# Mutational analysis of a nanobody against a Steinernema autophagy-related protein

A helix-borne tryptophan was the most distinctive residue of the site on the target, an autophagy-related protein from Steinernema. The site also included a short strand and a second, highly charged helix.

Target sequence: MQRVSVFQWEHSLKERLADAEHILTESSGERVPVVVERVSQSNLQPIIRKNHAIPVHWNFMTFIMFVRKWLRLKPEESLVCIVNETIPSMTTTMGEIYKSHKQEDKFVYFHYCEENVFG

Starting nanobody (VHH, 121 residues): QVQLVESGGGLVQAGGSLRLSCAASGFTFSKEAMRWYRQAPGKEREWVAAITSKGGTTYYADSVKGRFTISRDNAKNTVYLQMNSLKPEDTAVYYCNVKIYDEGGFGEDYWGQGTQVTVSA

Predicted structure:
């Protein structure tokens, strides 16, 4: 089942490649290009700024904590972040996730939702 | 604080040329890629061109490739868009843009006020 990306709809491949290559080059590979988007069925607030330069050495737990902070989630509110229809281990690094899941535009795409929406 | 100020727009006949400038301040210009976008009335803003922080690589939308040239002068904190062989469909407000990433890696777009380019038949 194919998930539609708003970022890919709003921005051409050439535009997305320019952004991703800038992130990789200017960070000397210490940051990876990431898109974070809401699953359409979710009631969580949308993240308006979708593309990010995430440190390669963050583990997935750290990434989740920053997404929760940005969304201003209360402790009782659930969050699931999905890449390629899977949930990485909390200890997997963002660099490892990037290598496994980057797309042709050199971004890796996360979609987020509440746990009950993920199902 | 980030400021971007575009200039150089105007009215030109089809086939003509214009050069846009964008003066930047409030960030380390030489460390950031710069972009041009445009928005025609009733249409969504569209990407036009991008240039790397050092100016070594440029990218163009297919609709402008071969006609437009993006460049930058890091000593003057200025990015340029040379627009040649202008067509009526190039009529739009042109915006310069920078995306700056915070320590957490989250990017924020900054836009100038825009400069109007009108190409008459």
């Amino acid at each position: 089942m194919q998930r539609v990306s708003v970022f890919q709809w709003e921005h051409s491949l050439k535009e997305r490649l320019a952004d991703a290559e800038h992130i990789l080059t200017e960070s000397s590979g210490e940051r990876v290009p990431v898109v974070v988007e809401r699953v359409s069925q979710s009631n969580l607030q949308p993240i308006i700024r979708k593309n990010h330069a995430i440190p390669v050495h963050w583990n997935f737990m750290t990434f989740i904590m920053f997404v929760r902070k940005w969304l201003r989630l209360k402790p009782e509110e659930s969050l699931v972040c999905i890449v390629n229809e899977t949930i990485p281990s909390m200890t997997t690094t963002m660099g490892e996730i990037y290598k496994s899941h980057k797309q042709e535009d050199k971004f890796v795409y996360f979609h987020y939702c509440e746990e009950n929406v993920f199902g | 604080q980030v400021q971007l100020v575009e200039s150089g727009g105007g009215l030109v006949q089809a086939g003509g040329s214009l050069r846009l400038s964008c003066a930047a301040s409030g960030f380390t210009f030489s460390k950031e890629a710069m972009r041009w976008y445009r928005q025609a009335p009733g249409k969504e803003r569209e990407w036009v061109a991008a240039i790397t922080s050092k100016g070594g690589t440029t990218y163009y939308a297919d609709s402008v490739k071969g006609r437009f040239t993006i460049s930058r002068d890091n000593a003057k904190n200025t990015v340029y868009l040379q627009m040649n062989s202008l067509k009526p469909e190039d009529t739009a407000v042109y915006y310069c843009n920078v995306k700056i990433y915070d320590e957490g890696g989250f990017g924020e777009d900054y836009w100038g006020q825009g400069t109007q380019v009108t190409v008459s038949a």

Numbering is sequential along each chain and follows no antibody scheme. All structures were modelled, so every binding effect described here is a prediction rather than a measurement.

Initially, the binder's framework, CDR1 and CDR2 faced the charged helix, from target K14 to E26, while CDR3 lay along the target's N51–A53 strand and reached its W70. Each round mutated the best binder so far, termed the reference.

## 1. G105->P

Under G105->P, predicted binding to the target was far worse. In CDR3, G105 had formed a backbone-to-backbone hydrogen bond with target A53, whereas the variant could not be placed reliably. Proline lacks an amide hydrogen and restricts the backbone, either of which could have disrupted this pairing.

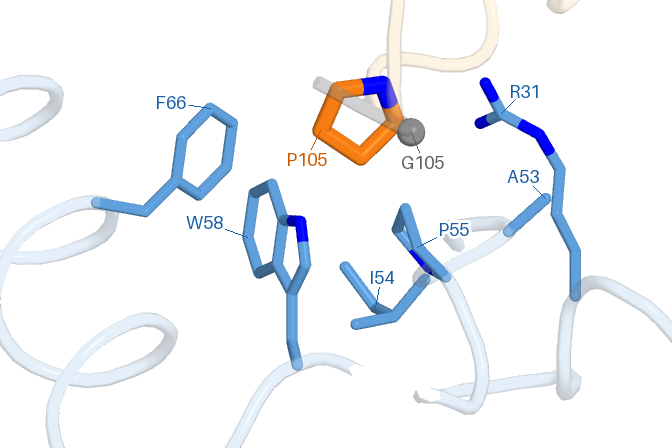
G105->P near target A53 and I54, with the old residue in gray, the new one in orange and target residues in blue. The close-ups each come from a single predicted structure, whose polar contacts are dashed; the text follows the consensus of the predictions, so the two can differ.

## 2. A50->W

The A50->W variant was expected to bind far less tightly than the reference. A50, in CDR2, had only grazed target A18, and with tryptophan no credible binding mode emerged. There was probably too little room for an indole against the helix.

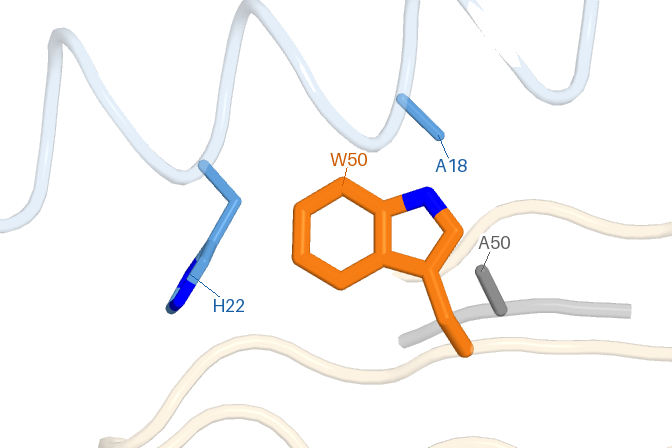
A50->W beside target A18 and H22.

## 3. F106->Q

With F106->Q, the modelled binder appeared to bind more tightly, and it became the reference. Both residues at this CDR3 position rested against target H52 and W70, while binder K99 lost its hydrogen bond to target N51. A polar amide may suit this surface better than a hydrophobic group, although the contacts alone did not explain the gain.

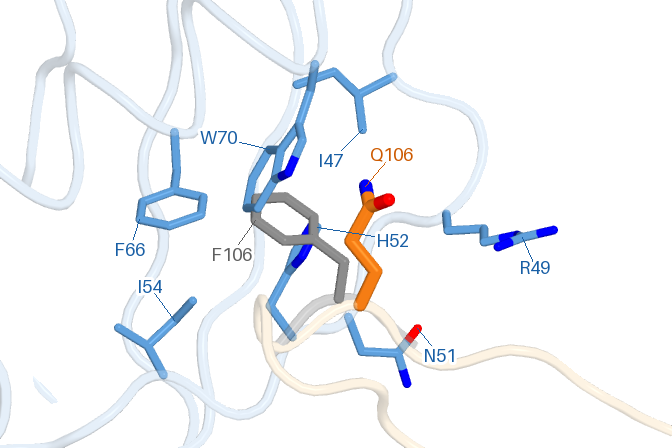
F106->Q among target N51, H52, F66 and W70.

## 4. E108->W

Variant E108->W was predicted to be affinity-enhancing and was carried forward. The CDR3 glutamate had lain against target R49 and formed a salt bridge with it, and tryptophan retained only the packing. An indole can make a cation–π interaction with arginine, which may have outweighed the lost charge pair.

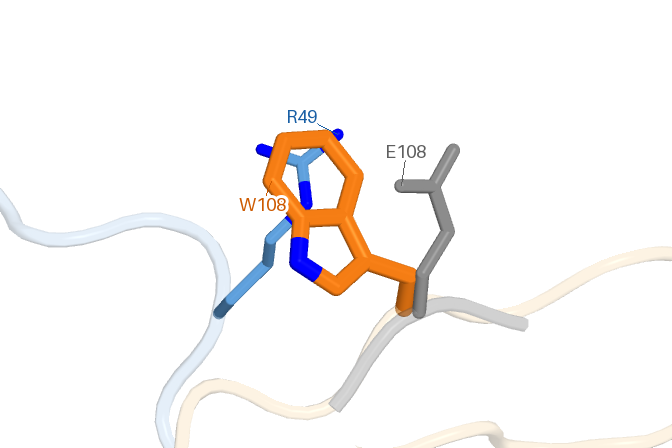
E108->W next to target R49.

## 5. D102->I

Under D102->I, computed binding was worse. D102, in CDR3, had made marginal contact with target R31, and isoleucine found no lasting partner. The neighbouring binder residue E103 also lost its backbone hydrogen bond to R31, suggesting that the aspartate had helped to shape the loop.

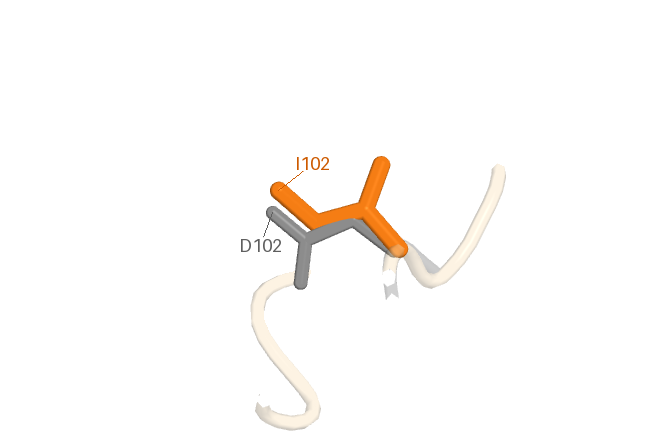
D102->I, with no target residue near enough to be shown.

## 6. Q106->I

The Q106->I variant was expected to bind less tightly than the reference. Isoleucine stayed against target W70 but exchanged contact with target H52 for R49. A branched hydrocarbon was perhaps a poorer match than glutamine for these neighbours, all of which carry polar nitrogens.

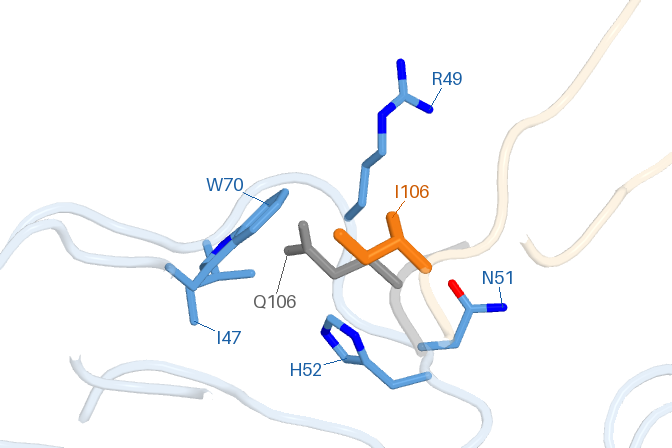
Q106->I with target R49, H52 and W70.

## 7. G105->A

With G105->A, the binder appeared in the model to bind less tightly. Alanine preserved the backbone bond to target A53 and added contact with target I54. Elsewhere, binder Y101 switched from packing to hydrogen bonding with target N51, and binder E103 lost its backbone bond to target R31. Even a methyl group seemed enough to shift the loop.

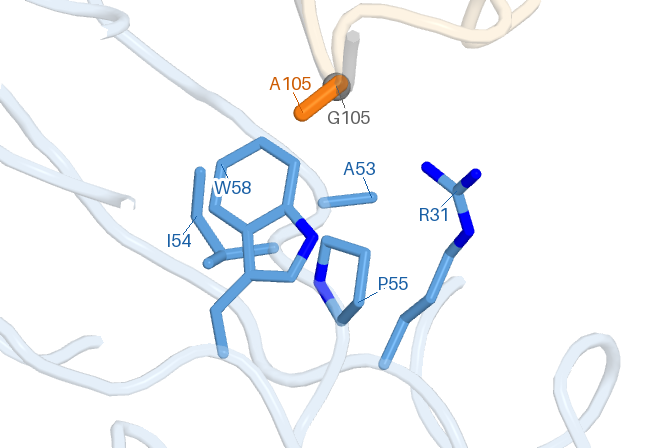
G105->A near target R31, A53 and I54.

## 8. A33->G

Variant A33->G was predicted to be affinity-preserving, and the reference was unchanged. In CDR1, alanine had rested on target H22, which glycine scarcely reached. That small contact therefore appeared to contribute little.

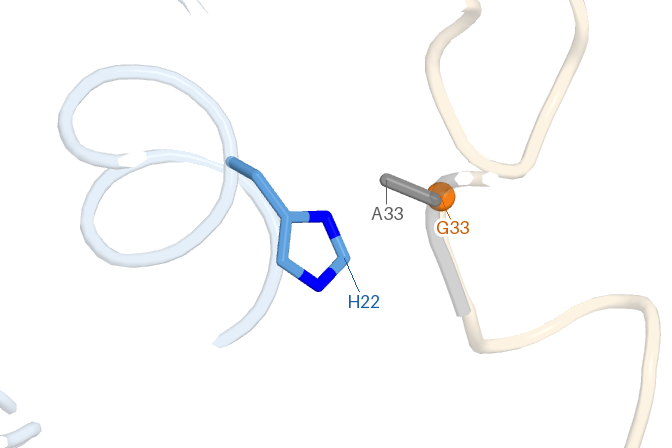
A33->G opposite target H22.

## 9. Y59->F

Under Y59->F, predicted binding was essentially unaffected, and tyrosine was retained. Both rings at this CDR2 position lay against target A18 and E21, implying that the hydroxyl was dispensable.

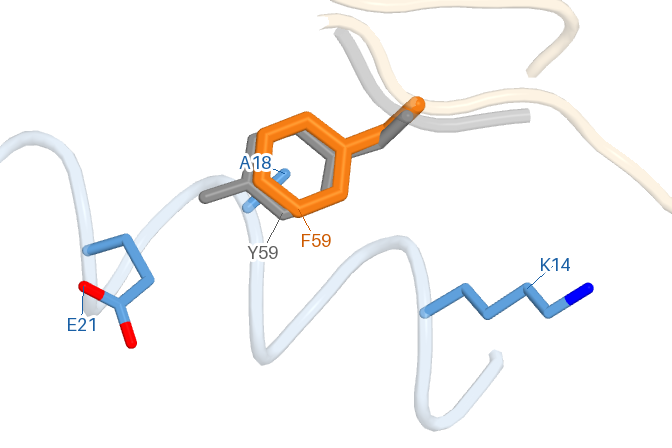
Y59->F alongside target K14, A18 and E21.

## 10. Y59->W

The Y59->W variant was expected to bind about as well as the reference and was not adopted. The indole covered target A18 and E21, as tyrosine had. This face of the helix apparently accommodated a larger ring without rewarding it.

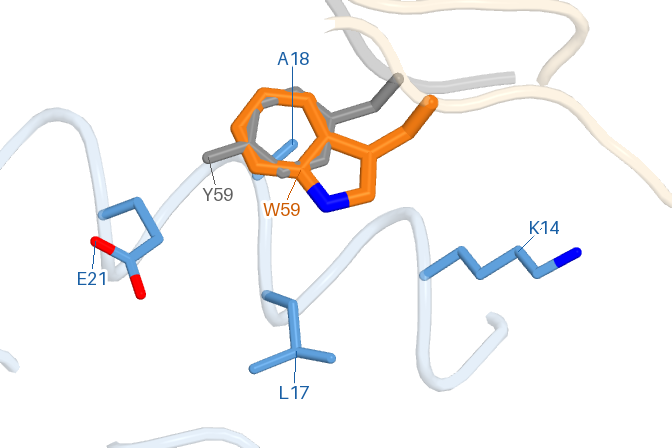
Y59->W with target K14, L17, A18 and E21.

## 11. K54->T, Q106->V and G107->S

With K54->T, Q106->V and G107->S, the modelled binder appeared to bind less tightly. Neither residue at CDR2 position 54 engaged the target consistently. In CDR3, valine kept contact with target H52 and W70 and added R49 and F66. Serine replaced glycine's backbone pairing with target N51 by other hydrogen bonds to that residue.

Binder K99 and Y101 both ceased to pack against N51, although Y101 gained a hydrogen bond to it. Rearrangement along the strand may have been costly, but no single mutation could be blamed.

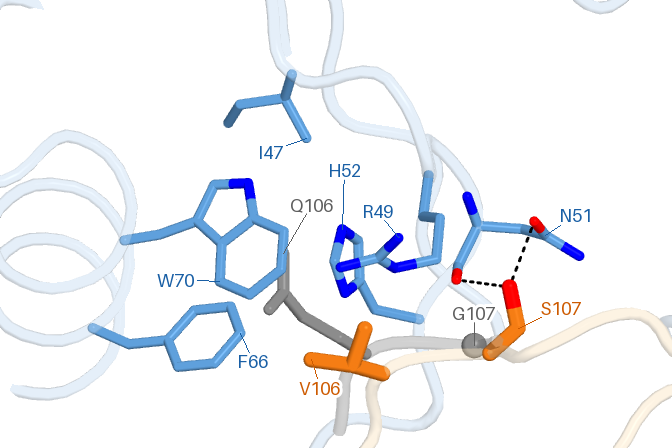
Q106->V and G107->S near target R49, N51, H52, F66 and W70.

## 12. Y59->L

Variant Y59->L was predicted to be strongly affinity-lowering. Tyrosine had covered target A18 and E21, whereas leucine yielded no dependable model of the complex. Since phenylalanine and tryptophan were tolerated, the position probably required a broad, flat ring, with hydrophobicity alone insufficient.

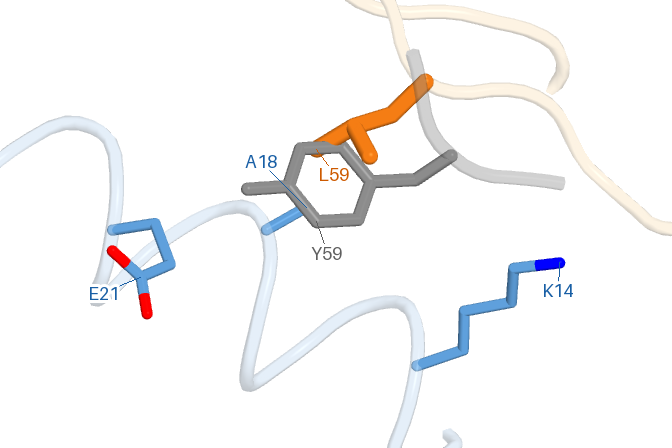
Y59->L beside target K14, A18 and E21.

## 13. A33->L, S53->G and K54->R

Under A33->L, S53->G and K54->R, predicted binding was better, and all three entered the reference. Leucine extended the CDR1 contact from target H22 to A18 and D19. In CDR2, glycine gave up serine's faint contact with target E26, while arginine, unlike the unengaged lysine, lay against E26 and formed a salt bridge. Fuller packing and the new charge pair were both plausible causes, but their effects were not separated.

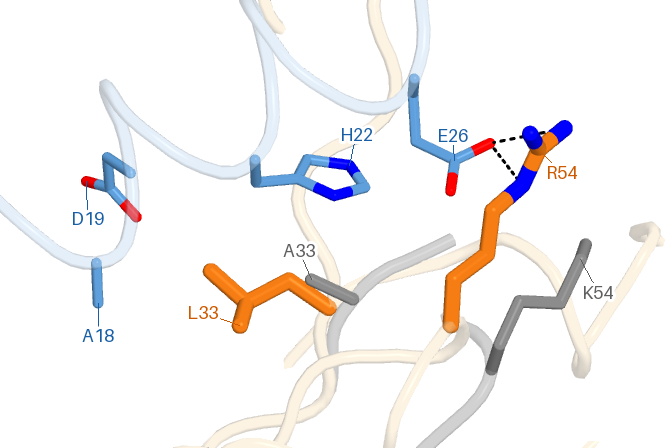
A33->L and K54->R facing target A18, D19, H22 and E26.

## 14. G105->I

The G105->I variant was expected to bind more weakly than the reference. Isoleucine maintained the backbone bond to target A53 and reached target W58 and F66. However, the backbone bond to target R31 passed from binder E103 to G104, and binder Q106 lost its packing against target H52. The added hydrophobic contact seemed to come at the expense of the loop's fit.

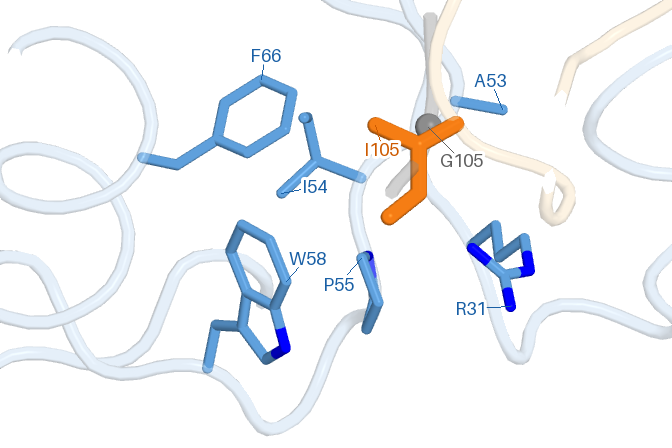
G105->I among target R31, A53, W58 and F66.

## 15. A50->L, Y101->A and G107->R

With A50->L, Y101->A and G107->R, modelled binding appeared far weaker. Leucine pressed against target E15 and A18, where alanine had hardly made contact. In CDR3, Y101 had spanned target I23, N51, H52 and A53, but its replacement only brushed A53. R107 took over those four contacts, formed a salt bridge with target D19 and hydrogen-bonded to N51, though without glycine's backbone pairing.

Binder Q106 gained a hydrogen bond to target R49, while binder Y59 lost one to target E21. Binder L33 and K99 also lost their packing against target D19 and N51, respectively. Crowding at position 50 or arginine's poor imitation of the ring could have contributed, but neither was isolated.

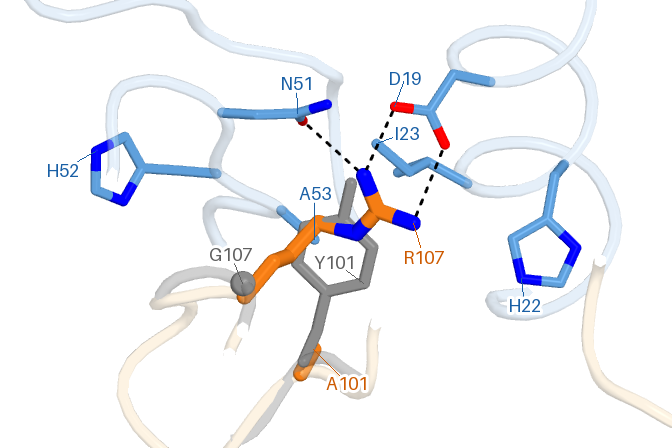
G107->R and Y101->A near target D19, I23, N51, H52 and A53.

## 16. A50->D

Variant A50->D was predicted to lower affinity sharply. Aspartate contacted target A18 more fully than alanine had, and binder L33 lost its packing against target D19. As with tryptophan, added bulk was a likely cause, here perhaps aggravated by a negative charge near target E15.

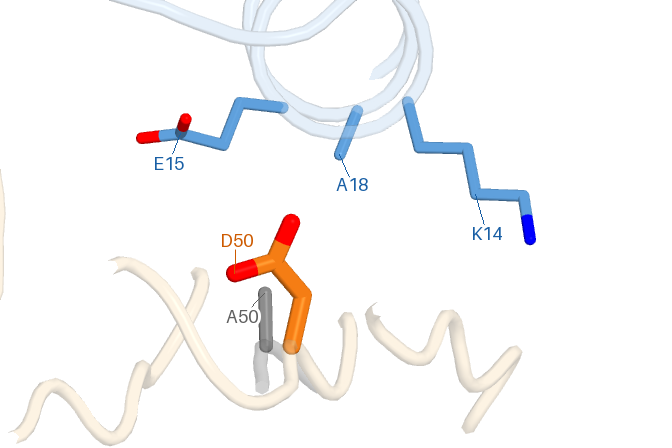
A50->D opposite target K14, E15 and A18.

## 17. G105->L

Under G105->L, computed binding was worse. Leucine kept the backbone bond to target A53 and added contacts with target I54, P55 and W58, while binder Q106 gained a hydrogen bond to target H52. Yet binder E103 lost its bond to target R31, as it had with alanine and isoleucine, again suggesting that a side chain here displaced the loop.

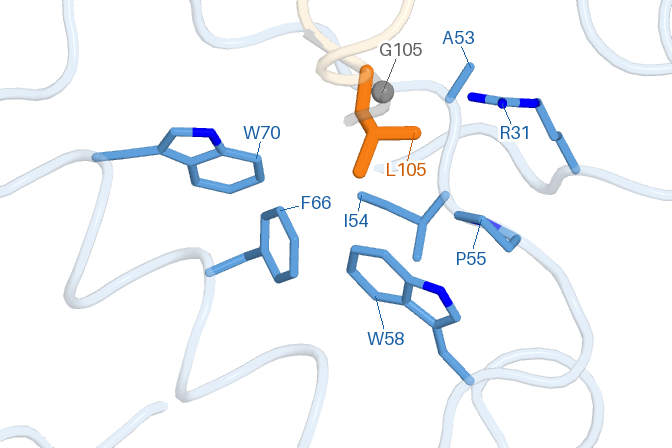
G105->L with target R31, A53, I54, P55 and W58.

## 18. E103->D

The E103->D variant was expected to bind about as tightly as the reference, which was kept. Both residues at this CDR3 position hydrogen-bonded to target R31 through the backbone, which presumably made a shorter side chain inconsequential.

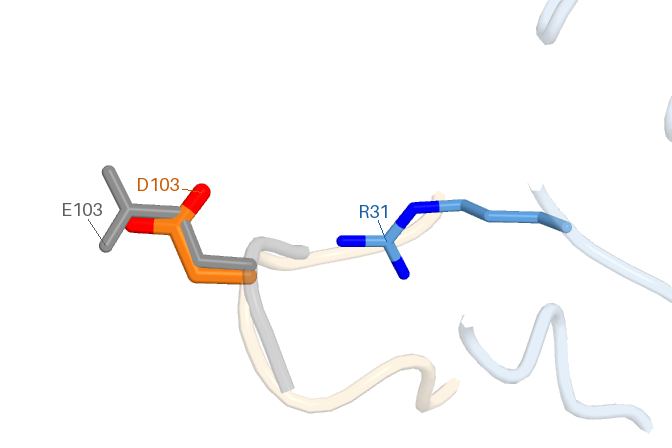
E103->D beside target R31.

## 19. Q106->F

With Q106->F, a return to the starting residue, the modelled binder appeared to bind less tightly. Phenylalanine retained contact with target H52 and W70 and added F66, but binder G107 lost its backbone pairing with target N51. The result agreed with round 3 and suggested that glutamine better supported the loop's alignment with the strand.

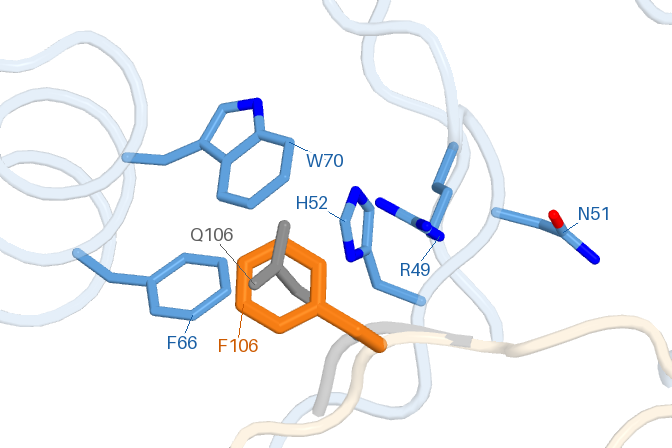
Q106->F among target N51, H52, F66 and W70.

## The resulting design and the target's preferences

The best design was the reference established in round 13, carrying A33->L, S53->G, K54->R, F106->Q and E108->W. It was predicted to bind far better than the starting nanobody, and its interface was modelled with confidence.

Final sequence: QVQLVESGGGLVQAGGSLRLSCAASGFTFSKELMRWYRQAPGKEREWVAAITGRGGTTYYADSVKGRFTISRDNAKNTVYLQMNSLKPEDTAVYYCNVKIYDEGGQGWDYWGQGTQVTVSA

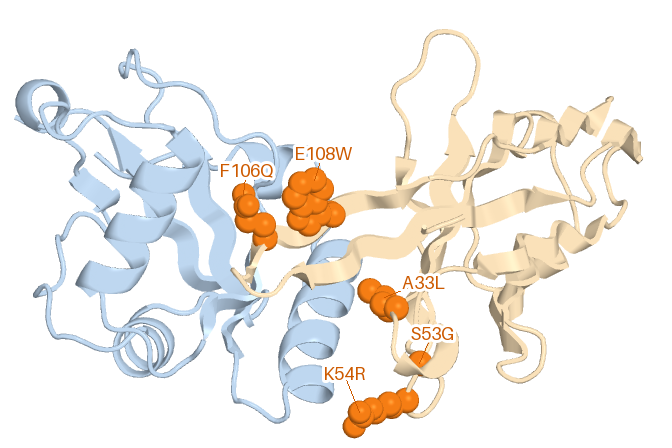
The whole final complex, with the target in pale blue, the binder in pale orange and side chains that differ from the start as orange spheres.

Along the charged helix, the predictions favoured a binder with complementary charges, pairing its D62, R35 and R54 with target K14, D19 and E26, respectively. Binder Y37 and W47 lay against target E15, and binder E32 hydrogen-bonded to target H22. Of these positions, only 54 was varied, and its arginine was favoured as part of a set with L33 and G53. The clearer requirements were a small residue at binder position 50 and an aromatic ring at 59, both facing target A18.

Along the strand, the predictions favoured a CDR3 held by its backbone, with G105, G107 and E103 bonded to target A53, N51 and R31, respectively. Binder Y101 bridged the strand and target I23, although it was never mutated alone. Glutamine was preferred at position 106, against target H52 and W70, and tryptophan was preferred to glutamate at 108, against target R49.

The predictions argued against bulk or negative charge at binder position 50, leucine at 59, isoleucine at 102, hydrophobic residues at 106 and every tested replacement of G105, especially proline. Several of these variants gained contacts yet lost predicted affinity, suggesting that this target rewarded additional packing only when the CDR3 backbone kept its hydrogen bonds.